User: The target is an antitoxin from the PVC group, with this sequence: MTTLSATTLRSRLFHVLKKASKAHVPFLVTSRGGDVVIISKDDYENLLETLELLSTPRVLKGVREAREDIKAGRTKSMKEIFGS

The starting design is a minibinder of 63 residues: SELKEDVKLLLDFFKEVSEGKFYEQLAKFEKKGYIEIPKSEEEFDEIVEELSKRANFLMEILN

Folding the sequences together gives this model.
Amino acid sequence: MTTLSATTLRSRLFHVLKKASKAHVPFLVTSRGGDVVIISKDDYENLLETLELLSTPRVLKGVREAREDIKAGRTKSMKEIFGS
Amino acid sequence: SELKEDVKLLLDFFKEVSEGKFYEQLAKFEKKGYIEIPKSEEEFDEIVEELSKRANFLMEILN
């Protein structure tokens, strides 16, 4: 993560908010009172969806099976599926 | 650590699928209806790019 102090955040607040929302950059803000993560609302919502997906029992099993297909050559090209 | 390993597994998979254009293997990942099945190579590329961005963002947070 991009790291900055609370003092730097104070002097660069608008820049940080713009980078978080428009460039989807996560920030770690360090301070004596504790560390804070700044992310956009959209990135927060996407993060929750990704975590929910990873908690689904069959997702990683399906990934491992698909990677085994690739390793064994049990694949079709896009040309074979959609034509040229 | 298990979460980081799981995210790394996803990133490796999306890279392999993207480079090889492995449509059927991507469909195996989403067969529970988590993503819309692509109807063209362009839609496939867009979906894989989005999935990769989300997994990379999570890895960035975890690091």

Model: All the structures and binding effects discussed here are computed predictions rather than measurements.

User: What happens with serine in place of the binder's Arg54?

Model: This candidate is predicted to bind far worse than the starting design, which remains the running best. Arg54, in the binder's third helix, lies against the target's Asn46, hydrogen-bonds to it and forms a salt bridge with target Glu49. Serine still touches Asn46 and gains a backbone hydrogen bond with target Thr50, but it is probably too short, and lacks the charge, to replace arginine's links.

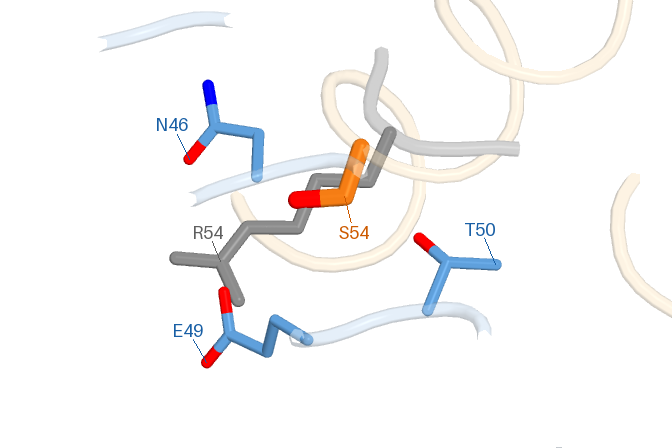
Serine in place of binder Arg54, with the old side chain gray, the new one orange and target Asn46, Glu49 and Thr50 blue. Throughout, dashed lines are the polar contacts of just the one model drawn; a bond that most other predictions lack is treated as absent in the text.

User: How about isoleucine in place of Tyr23, together with glutamate in place of Lys39?

Model: Computed binding goes down sharply. Tyr23, in the binder's second helix, nestles against the target's hydrophobic Met78, Ile81 and Phe82, while loop residue Lys39 only grazes Phe82. The altered binder cannot be placed reliably, so its contacts are unknown. Losing the aromatic ring is a plausible cause, but the two effects cannot be separated.

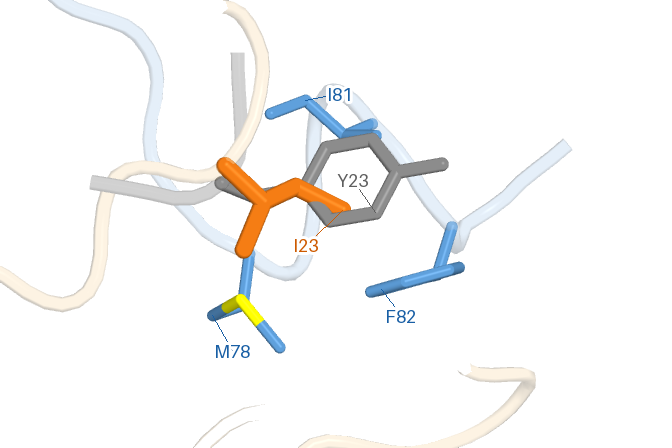
Isoleucine in place of binder Tyr23, with target Met78, Ile81 and Phe82.

User: And arginine in place of Lys28?

Model: Predicted binding is essentially unchanged, and the substitution is not kept. Either side chain reaches from the second helix to touch target Ala66 and pair with target Asp69, as their shared positive charge would suggest. Binder Gln25 loses its contact with Asp69 at no evident cost.

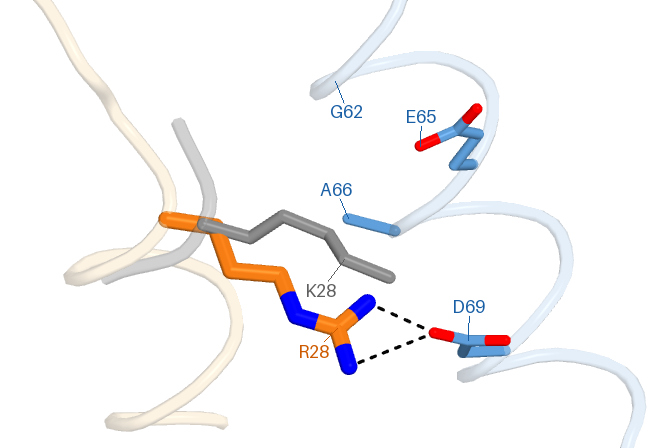
Arginine in place of binder Lys28, with target Ala66 and Asp69.

User: What does tyrosine in place of Glu16 do?

Model: It is predicted to diminish binding greatly. Glu16, in the binder's first helix, forms a salt bridge with target Arg67, which neutral tyrosine cannot do. That loss may be responsible, though there is no dependable model of the new complex to check.

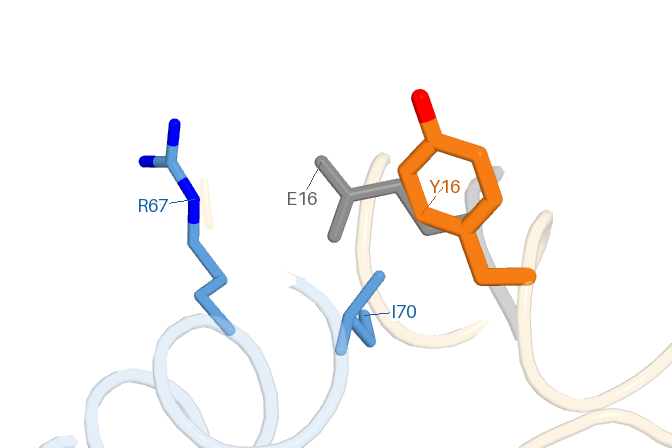
Tyrosine in place of binder Glu16, with target Arg67 and Ile70.

User: What about tyrosine in place of Asp6?

Model: This candidate is expected to be a much weaker binder. Asp6 sits in the first helix against target Leu60. With tyrosine there, the binder's position on the target becomes uncertain, so crowding by the large ring is only a guess.

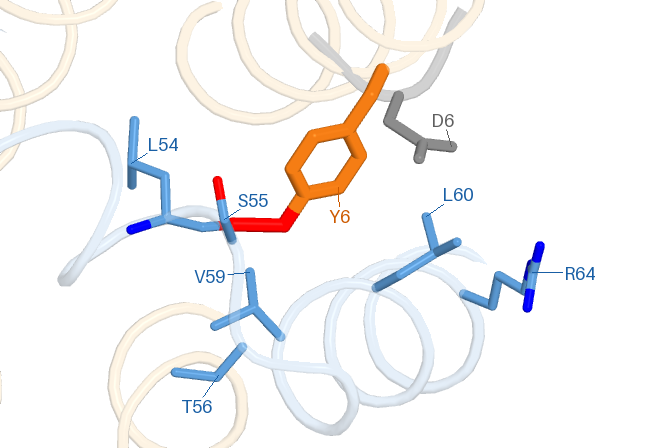
Tyrosine in place of binder Asp6, with target Leu54, Val59, Leu60 and Arg64.

User: How does isoleucine in place of Gln25 fare?

Model: It is predicted to bind worse than the running best. From the second helix, Gln25 touches target Ala66, Asp69 and Ile70 and hydrogen-bonds to the backbone of target Arg74. Isoleucine retains only Ala66 and Ile70, and binder Phe29 also loses touch with target Leu53. The polar tip of glutamine seems to offer something a hydrocarbon cannot.

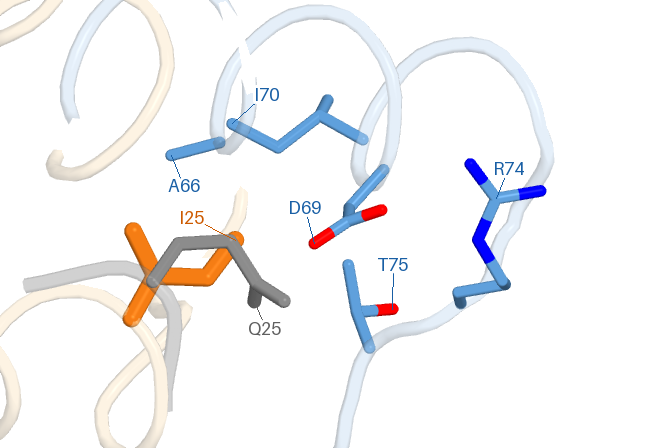
Isoleucine in place of binder Gln25, with target Ala66, Asp69, Ile70 and Arg74.

User: And aspartate in place of Glu16?

Model: Computed binding goes down by a wide margin. Aspartate preserves the salt bridge to target Arg67, and the only contact lost is between binder Gln25 and target Asp69, which also disappears harmlessly with arginine at binder position 28. The contacts therefore do not explain the drop, although glutamate's extra reach may matter.

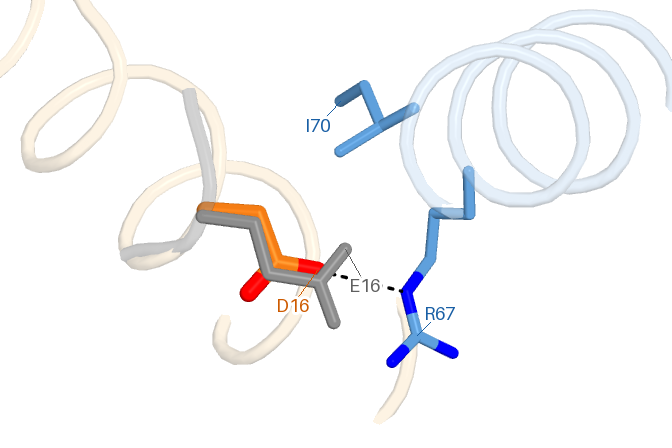
Aspartate in place of binder Glu16, with target Arg67 and Ile70.

User: What comes of glutamine in place of Arg54?

Model: The result is expected to be a weaker binder. Glutamine still rests against target Asn46 but makes neither the hydrogen bond to it nor the salt bridge with target Glu49. Elsewhere, binder Gln25 parts from target Asp69, and binder Tyr34 loses its hydrogen bond to target Thr56. As with serine, a neutral polar group appears to be a poor stand-in for arginine.

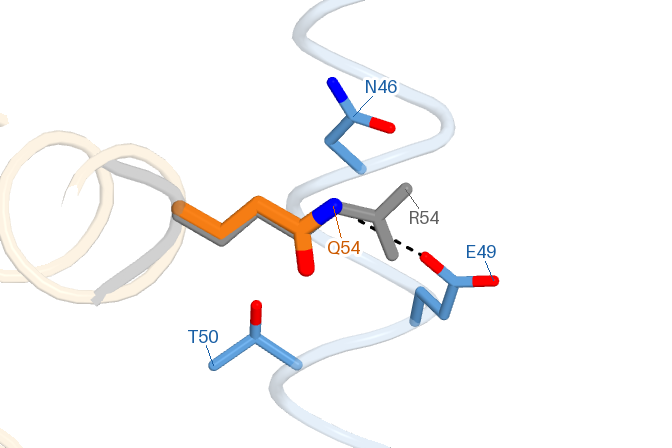
Glutamine in place of binder Arg54, with target Asn46, Glu49 and Thr50.

User: What about phenylalanine in place of Val17, with methionine in place of Glu60?

Model: Together they are predicted to diminish binding severely. Val17, in the first helix, only brushes target Ile70, and Glu60, in the third, lies against target Pro26. No trustworthy arrangement emerges for the new complex, so the contacts offer no explanation and neither substitution can be singled out.

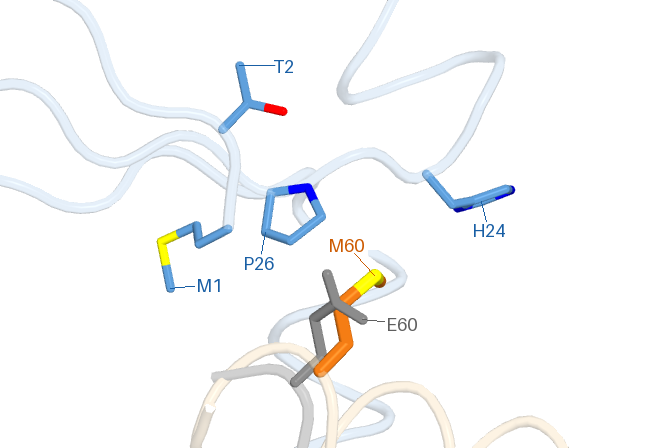
Methionine in place of binder Glu60, with target Met1, His24 and Pro26.

User: And phenylalanine in place of Tyr34?

Model: Computed binding stays about level, so tyrosine remains. In a binder loop, Tyr34 touches target Leu53 and Val59 and hydrogen-bonds to target Thr56. Phenylalanine, lacking the hydroxyl, settles against target Glu52 and Leu53, which suggests that the hydrogen bond is dispensable.

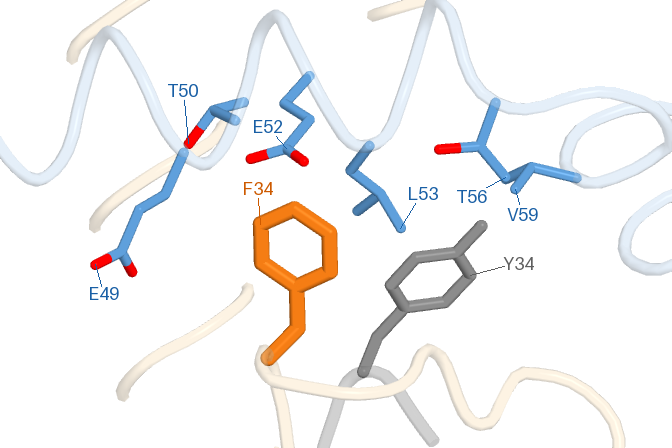
Phenylalanine in place of binder Tyr34, with target Glu52, Leu53, Thr56 and Val59.

User: What happens with serine in place of Gln25?

Model: This candidate is predicted to bind worse. Serine hardly reaches target Ala66 and Ile70, and it gives up glutamine's links to target Asp69 and the Arg74 backbone. A new hydrogen bond between the backbones of binder Lys21 and target Met78 apparently does not compensate. Taken with isoleucine, this suggests that the position suits a side chain both long and polar.

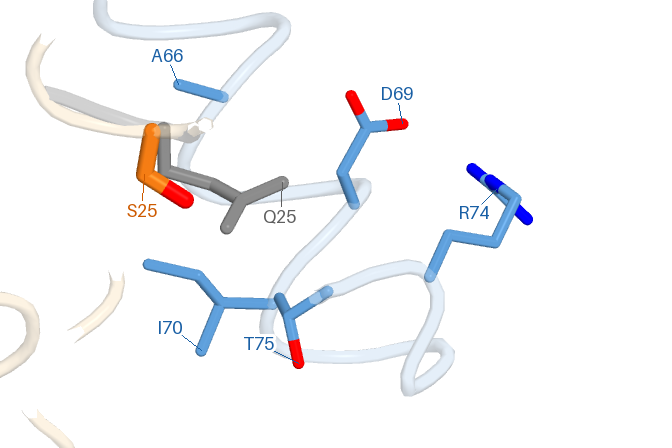
Serine in place of binder Gln25, with target Ala66, Asp69, Ile70 and Arg74.

User: How about aspartate in place of Lys32?

Model: That is predicted to boost binding, and the candidate becomes the running best. Lys32, in the second helix, lies against target Arg58, bringing two positive charges together. Aspartate forms a salt bridge there, so the gain probably comes from turning repulsion into attraction. Binder Tyr34 loses its hydrogen bond to target Thr56, which again looks expendable.

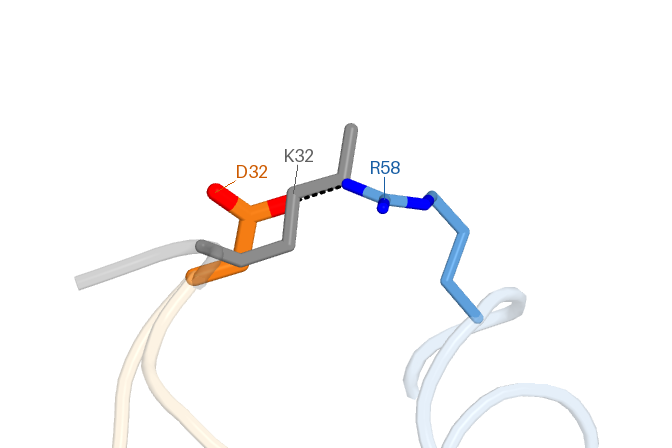
Aspartate in place of binder Lys32, with target Arg58.

User: With Asp32 carried forward, what about valine in place of Phe22 and threonine in place of Arg54?

Model: The pair is expected to make a far weaker binder and is dropped. Phe22, in a binder loop, leans on target Ile70 and Thr75, while Arg54 holds target Asn46 and Glu49. The new complex is too uncertain to read contacts from. Earlier replacements make the loss of arginine a suspect, but removing the ring may contribute too.

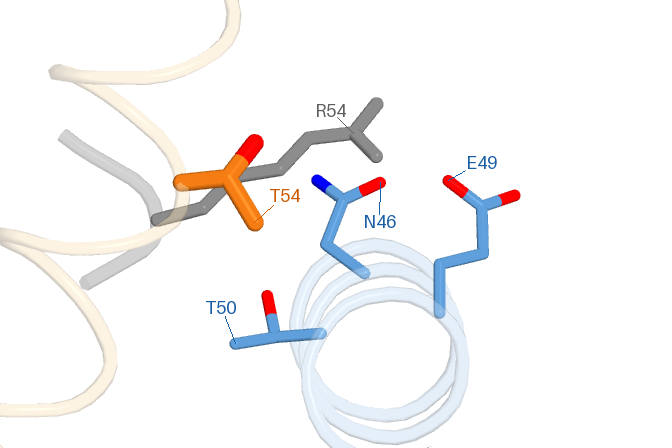
Threonine in place of binder Arg54, with target Asn46, Glu49 and Thr50.

User: And glutamine in place of Glu60?

Model: It is predicted to bind about as well as the running best, and is not adopted. The two side chains are similar in shape and both rest on target Pro26, so the negative charge seems unimportant here.

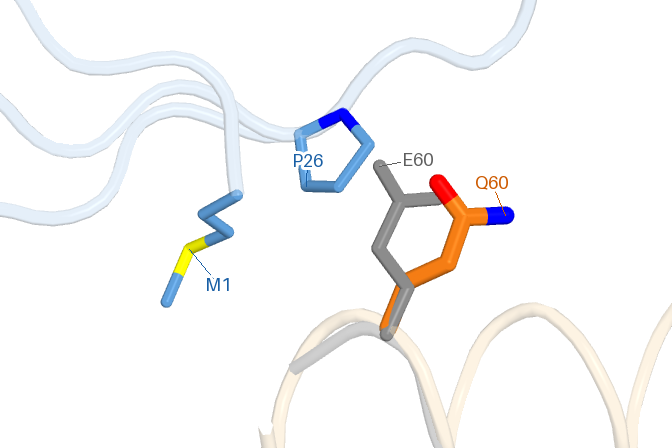
Glutamine in place of binder Glu60, with target Met1 and Pro26.

User: What about threonine in place of Arg54, along with isoleucine in place of Leu58?

Model: Computed binding goes down steeply. Threonine only skims target Asn46 and Thr50, without arginine's hydrogen bond or salt bridge. One turn along the third helix, isoleucine keeps leucine's contact with target Leu47 but trades target Leu51 for Thr50. Every candidate lacking Arg54 fares worse in the predictions, which points to that loss, though the altered hydrophobic fit could share the blame.

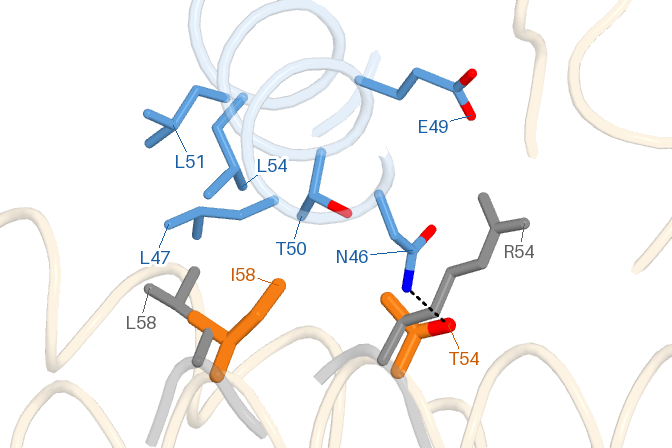
Isoleucine in place of binder Leu58 and threonine in place of binder Arg54, with target Asn46, Leu47, Glu49, Thr50 and Leu51.

User: How does tryptophan in place of Leu3 do?

Model: It makes no appreciable difference to predicted binding, so leucine stays. Leu3, early in the first helix, touches target Leu51, and tryptophan extends to target Leu54 as well. There seems to be room for the larger ring, but the added contact brings no clear benefit.

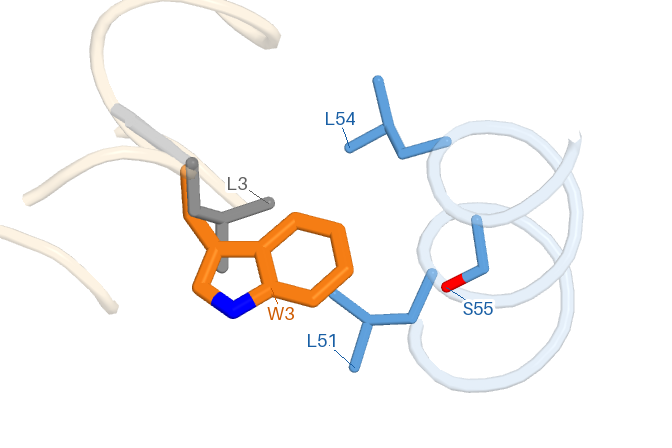
Tryptophan in place of binder Leu3, with target Leu51, Leu54 and Ser55.

User: And methionine in place of Gly33, with isoleucine in place of Lys39?

Model: This candidate is predicted to bind better, and both substitutions join Asp32 in the running best. Gly33, in the second helix, has no consistent contact, whereas methionine reaches target Leu53. In the loop, Lys39 grazes target Phe82, and isoleucine makes no lasting contact. Binder Asp12 gains contact and a salt bridge with target Arg67, and binder Phe29 meets target Gly62, while binder Glu24 and Tyr34 stop resting on target Lys76 and Leu53, respectively. Methionine covering a hydrophobic leucine is a plausible source of the gain, but neither substitution is tested alone.

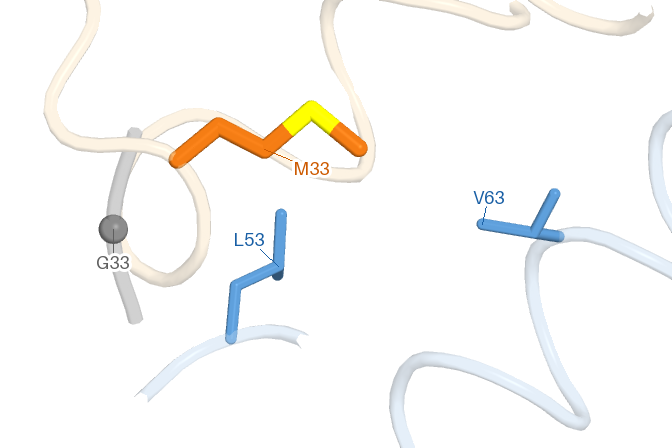
Methionine in place of binder Gly33, with target Leu53 and Val63 and the old binder overlaid on the new pose.

User: What does proline in place of Glu41 do?

Model: Computed binding goes up, and proline is kept in the running best. In the preceding design, Glu41 only brushes target Met78, whereas proline sits against target Phe82. Its nonpolar ring may suit that aromatic neighbour, and it lies near the start of the third helix, where proline is often tolerated. Binder Glu24 regains target Lys76, binder Asp32 adds a backbone hydrogen bond with target Arg58, and binder Met33 reaches target Val59. Meanwhile, binder Asp12 and Phe29 ease away from target Arg67 and Gly62, respectively, and binder Gln25 loses its hydrogen bond to target Arg74, so the gain may reflect a wider resettling.

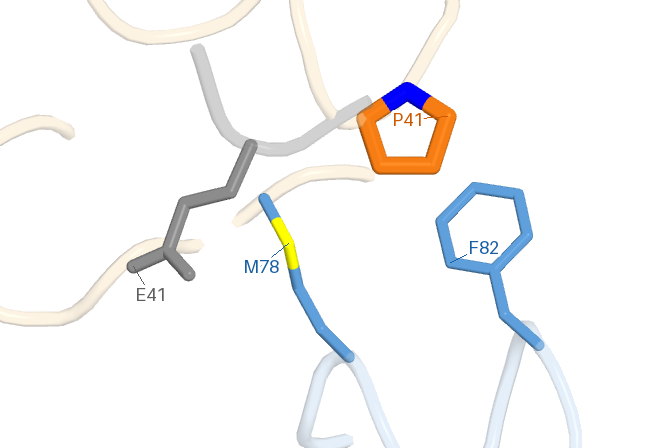
Proline in place of binder Glu41, with target Met78 and Phe82 and the old binder overlaid on the new pose.

User: Which design is best overall?

Model: The one carrying Asp32, Met33, Ile39 and Pro41, which is predicted to bind far better than the starting design and has a confidently modelled interface. Its sequence is: SELKEDVKLLLDFFKEVSEGKFYEQLAKFEKDMYIEIPISPEEFDEIVEELSKRANFLMEILN

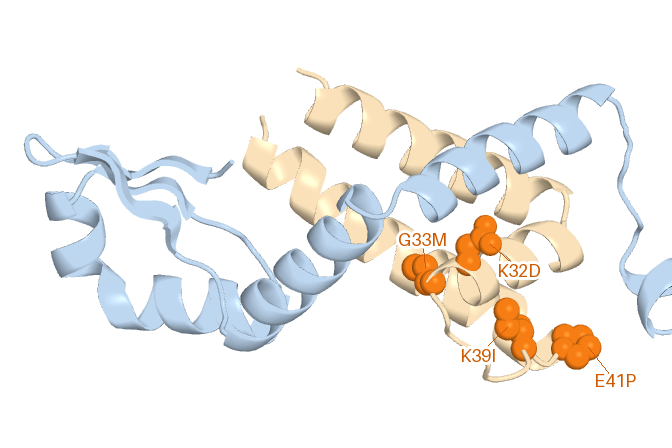
The whole final complex, with the target pale blue, the binder pale orange and the side chains that differ from the start as orange spheres.

User: What does this target want from a binder?

Model: The predictions favor broad hydrophobic coverage with well-matched charges. Binder Leu9, Leu10, Phe13 and Phe29 cover the target's helical surface from Leu53 to Arg67. Binder Phe22 and Tyr23 meet target Ile70, Met78, Ile81 and Phe82, while binder Phe57, Leu58 and Ile61 cover target Pro26, Ile39, Leu47 and Leu51. These roles rest mainly on modelled contacts, since none of those binder residues is changed alone.

Single substitutions in the binder favor arginine at 54 facing target Asn46 and Glu49, glutamate at 16 facing target Arg67, and aspartate at 32 near target Arg58, although that last salt bridge is absent from the final model. Glutamine is preferred at 25, even though its hydrogen bond does not persist. Proline is favored at 41, and methionine at 33 at least when paired with isoleucine at 39. Binder positions 3, 28, 34 and 60 tolerate the chemically related replacements tried.

The predictions argue against replacing binder Arg54, shortening or neutralizing Glu16, putting isoleucine or serine at 25 or tyrosine at 6, and setting a positive charge beside the target's Arg58.